Minibinder mutants against a thioredoxin-dependent peroxiredoxin

The target is a thioredoxin-dependent peroxiredoxin from core chlorophytes.

Target sequence: MTVKVGGSIDQLPIYTRKLKTHEGGSISLDDYRGKSSVVLFFYPKASTPGCTKEACKFRDEYSVFKDAGAVVLGISGDTPESNAAFAKAQRLPFPLLSDEGNQFRQALGVKKDLFGLLPGRQTFVFDKEGKVALVFNSQMKAEQHIQEALNVIKTLN

Starting binder: SEEEVRENEEYLRRMAREMIRLIRMIIELVEELQRVQARPGGEDRDREIRDLELDIGNLIDMLEILIEGYRAALRRQEELRRRARQ

All structures and effects on binding given here are computed predictions, not laboratory measurements.

1. L54E, in the binder's second helix, is predicted to weaken binding greatly. The leucine rests against target P49, T52 and K53, whereas the mutant cannot be placed reliably. A carboxylate probably pays too much to shed water against these largely nonpolar surfaces, even beside a lysine. The starting binder remains the current lead.

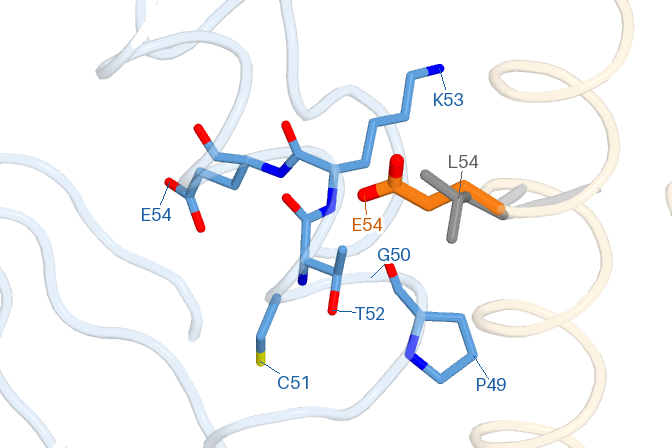
L54E overlaid on the starting pose, with the old side chain gray, the new one orange and target residues, including P49, T52 and K53, blue. These views use one predicted model apiece and draw its polar contacts as dashes; only those that persist from model to model count as bonds in the text.

2. With D61Y and I65T in helix 2, the binder is more likely to bind, by the model. D61 only grazes target T48 and P49, while the tyrosine settles against T48. T65 keeps the isoleucine's contacts with target L114 and L117. The ring plausibly adds useful packing, but neither replacement is tested alone. Both enter the current lead.

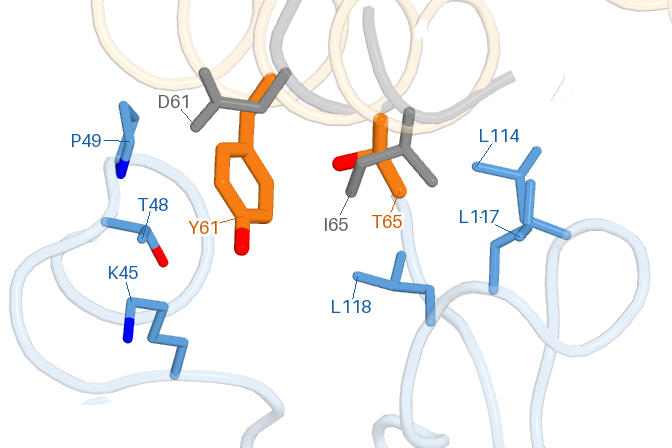
D61Y and I65T near target T48, P49, L114 and L117.

3. L54Q is predicted to weaken binding. Glutamine still reaches target K53 but loses P49 and T52. Since a neutral polar residue also falls short of leucine, the position seems to need hydrophobic packing, beyond merely avoiding a charge. L54 stays.

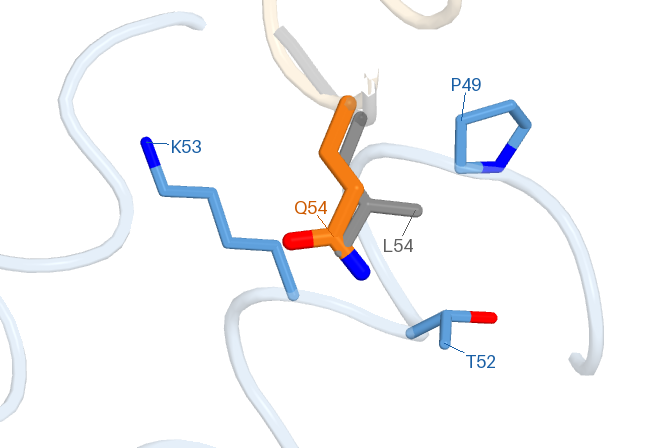
L54Q beside target P49, T52 and K53.

4. The mutant pairing M25F in helix 1 with D55N in helix 2 is far less likely to bind, by the model. In the current lead, M25 touches target M140 and D55 forms a salt bridge with target K53; the mutant has no dependable pose. The lost charge pair, a rigid ring replacing a flexible chain, or both could be responsible. Neither is kept.

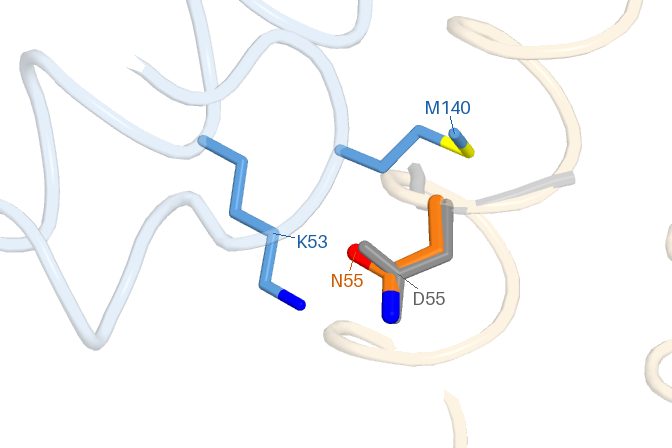
D55N overlaid on the current lead's pose, near target K53 and M140.

5. Predicted binding weakens with M15V in helix 1 and N58H in helix 2. Valine retains the contact with target F115. Histidine, like asparagine, meets target G50 and hydrogen-bonds to the Q139 backbone, and it adds a second bond to Q139 and a contact with M140. Target M140 also gains binder D55 but loses binder M25. That rearrangement or the shorter valine may outweigh the additions. The pair is dropped.

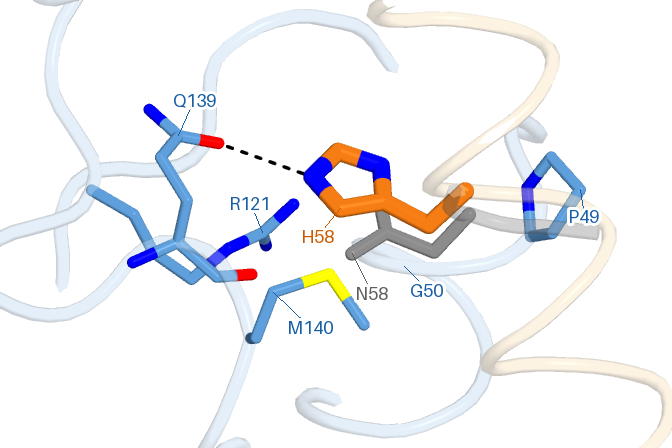
N58H among target G50, Q139 and M140.

6. Y61W leaves predicted binding essentially unchanged. Tyrosine lies against target T48, while the larger indole also reaches P44, K45 and L118. Either aromatic seems to fit, and the contacts do not explain why wider coverage brings no gain. The current lead keeps Y61.

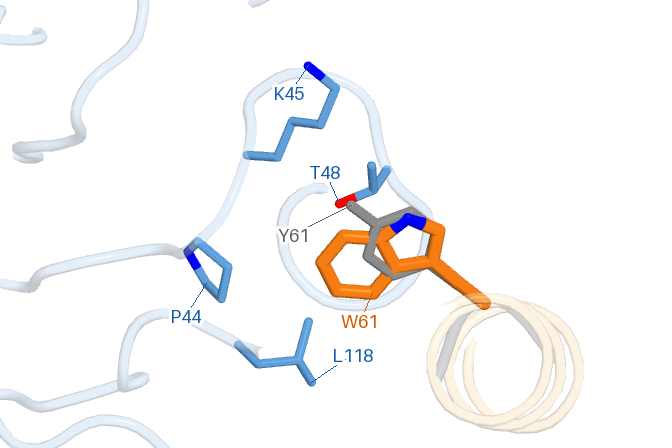
Y61W with target P44, K45, T48 and L118.

7. Together, R21Y in helix 1 and L66I in helix 2 make binding less likely, by the model. R21 brushes target M140, and the tyrosine finds no consistent partner. I66 keeps target L114 and F115 and adds L117, while binder E18 picks up target L114. Isoleucine's branching near the backbone may suit the helix less well, or the arginine may matter indirectly; the contacts do not settle it. Neither is carried forward.

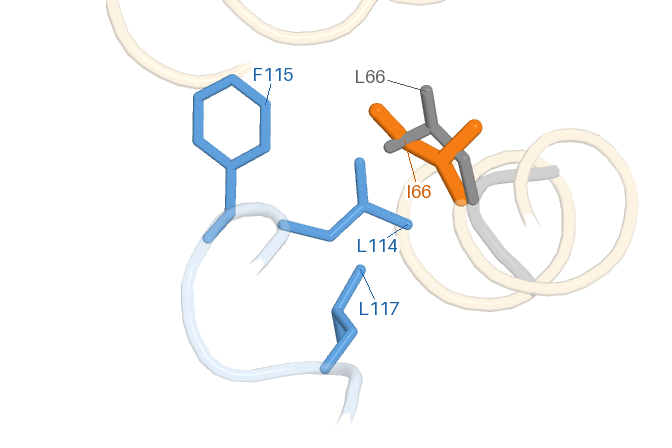
L66I beside target L114, F115 and L117.

8. M62T and G69T, both in helix 2, are predicted to weaken binding sharply. M62 lies against target L114 and Q139, and G69 scarcely reaches target L117. The mutant's placement is uncertain. Threonine may be too short at 62 or crowd the interface at 69, and the two effects cannot be separated. The current lead stands.

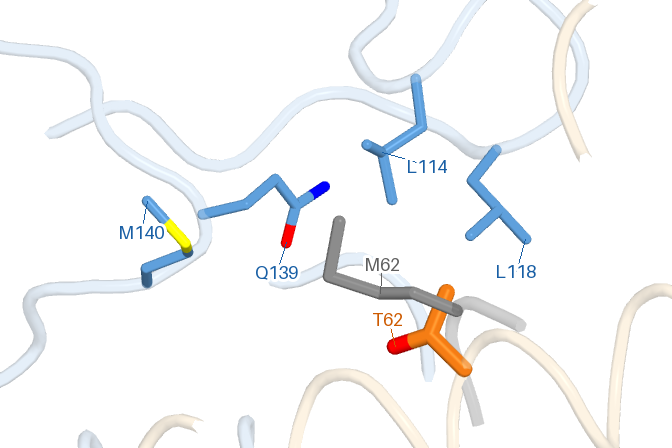
M62T with target L114, L118, Q139 and M140.

9. By the model, L66R is much less likely to bind. Leucine sits against L114 and F115 in a target loop, and with arginine no convincing complex emerges. These hydrophobic side chains presumably offer nothing to compensate a buried charge. L66 is retained.

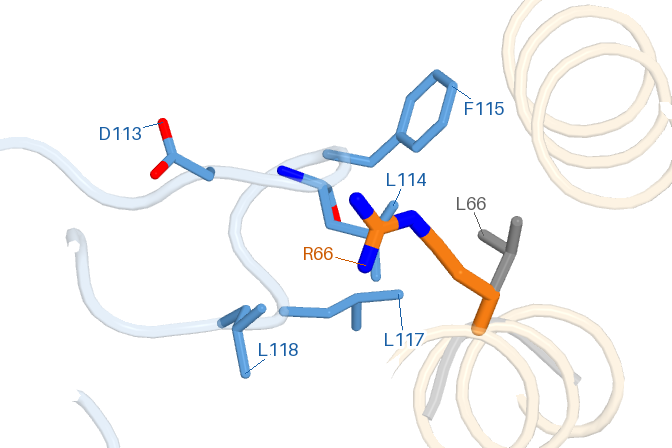
L66R overlaid on the current lead's pose, near target L114, F115 and L117.

10. Combining M62L with L66E is predicted to weaken binding severely. The original residues share target L114, with M62 also on target Q139 and L66 on target F115; the mutant yields no trustworthy arrangement. Given L66R, a charge at 66 is a likely cause, although M62L may contribute. Both are discarded.

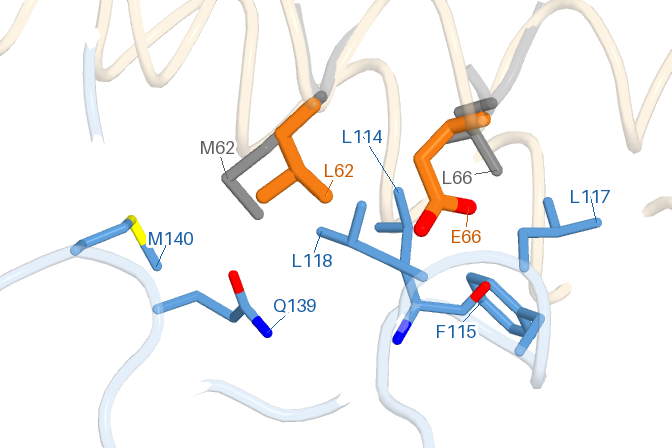
M62L and L66E overlaid on the current lead's pose, near target L114, F115 and Q139.

11. The helix 1 mutant A16V is about as likely to bind as the current lead, by the model. Neither alanine nor valine makes lasting contact with the target, which probably explains the tolerance. A16 stays.

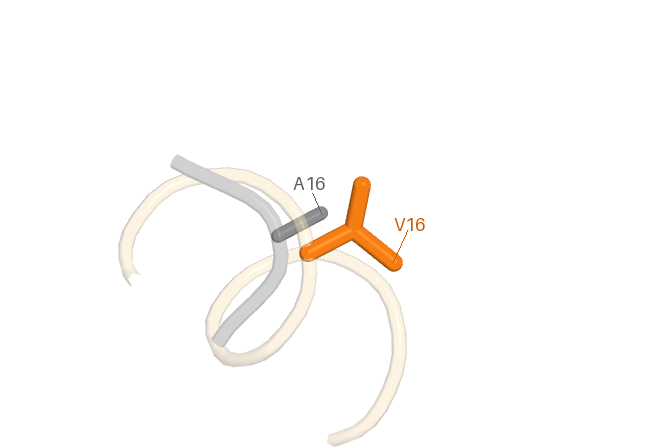
A16V, with no target residue close enough to draw.

12. G57H, in helix 2, is predicted to weaken binding. Glycine only skims target P49, while histidine leans on it, and the contact between binder M25 and target M140 disappears. The added bulk may shift the binder slightly. That same contact is lost in mutant 5, which suggests, without proving, that it matters. G57 is kept.

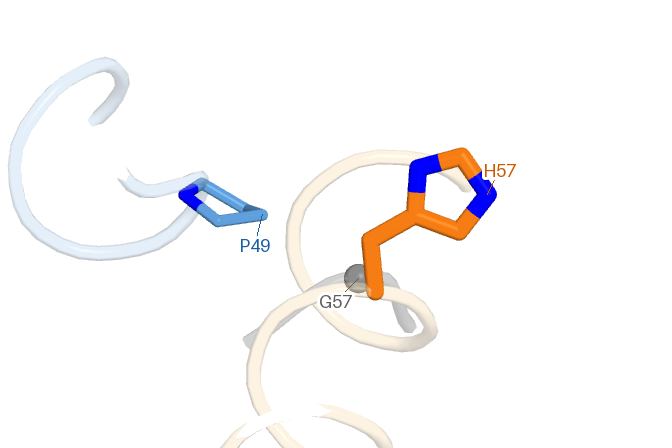
G57H next to target P49.

13. R14L, in helix 1, makes no appreciable difference to predicted binding. Both side chains lie against target F115, so the arginine probably contributes through its hydrocarbon portion more than its charge. The replacement is not adopted.

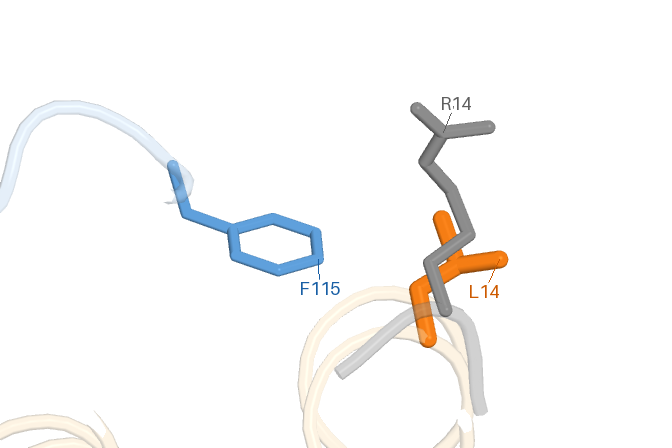
R14L next to target F115.

14. Y11L, in helix 1, is predicted to strengthen binding. Tyrosine contacts target F115 and hydrogen-bonds to its backbone; leucine keeps only the packing. Leucine may fit the ring better or favor the helix, though the contacts alone do not explain the gain. Y11L joins the current lead.

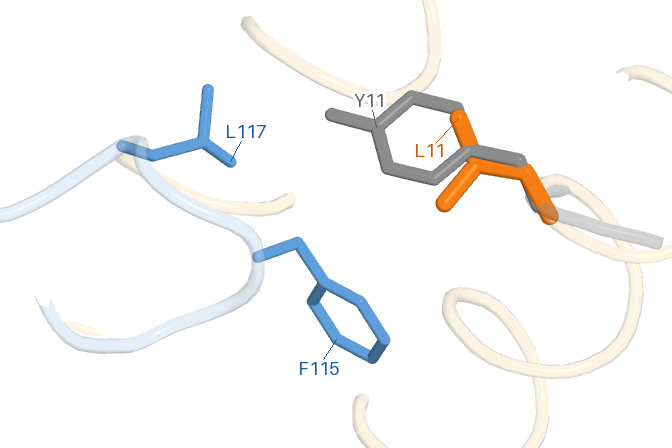
Y11L near target F115 and L117.

15. With L59I in helix 2, predicted binding stays about level. Both isomers touch target M140, whose flexible side chain can presumably accommodate either shape. L59 remains.

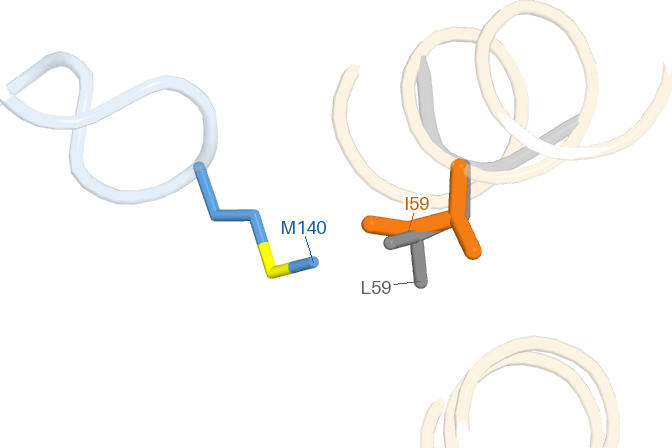
L59I beside target M140.

The best design overall is mutant 14, which carries Y11L, D61Y and I65T. By the model, it is far more likely to bind than the starting binder, and its interface is predicted with confidence.

Final binder: SEEEVRENEELLRRMAREMIRLIRMIIELVEELQRVQARPGGEDRDREIRDLELDIGNLIYMLETLIEGYRAALRRQEELRRRARQ

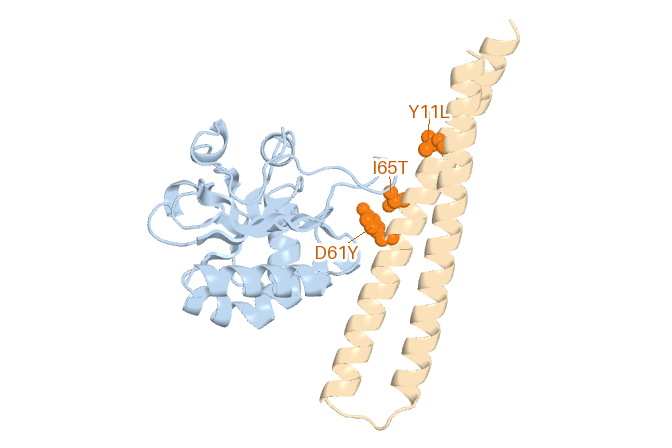
The final complex, with the target pale blue, the binder pale orange and side chains that differ from the start as orange spheres.

The predictions favor a binder that covers the target's hydrophobic loop. Binder L11, R14, M15, E18 and L66 surround target F115, while M62, T65 and L66 meet target L114. Leucine is preferred to tyrosine at 11, does as well as arginine at 14, and is the best-supported choice at 66.

Along target T48 to K57, the predictions favor leucine at binder 54, glycine over histidine at 57, and an aromatic at 61, tested only alongside T65. Binder D51 and D55 supply acidic partners for target K57 and K53. Binder N58 hydrogen-bonds to the target Q139 backbone, and nonpolar M25, M62 and leucine or isoleucine at 59 cover target M140.

The predictions argue against polar residues at binder 54, charge at 66 and bulk at 57. Replacements at 15, 21, 25, 55, 58, 62 and 69 appear only in unfavorable pairs, so their individual costs are unknown. Extra contacts alone are no assurance of stronger predicted binding.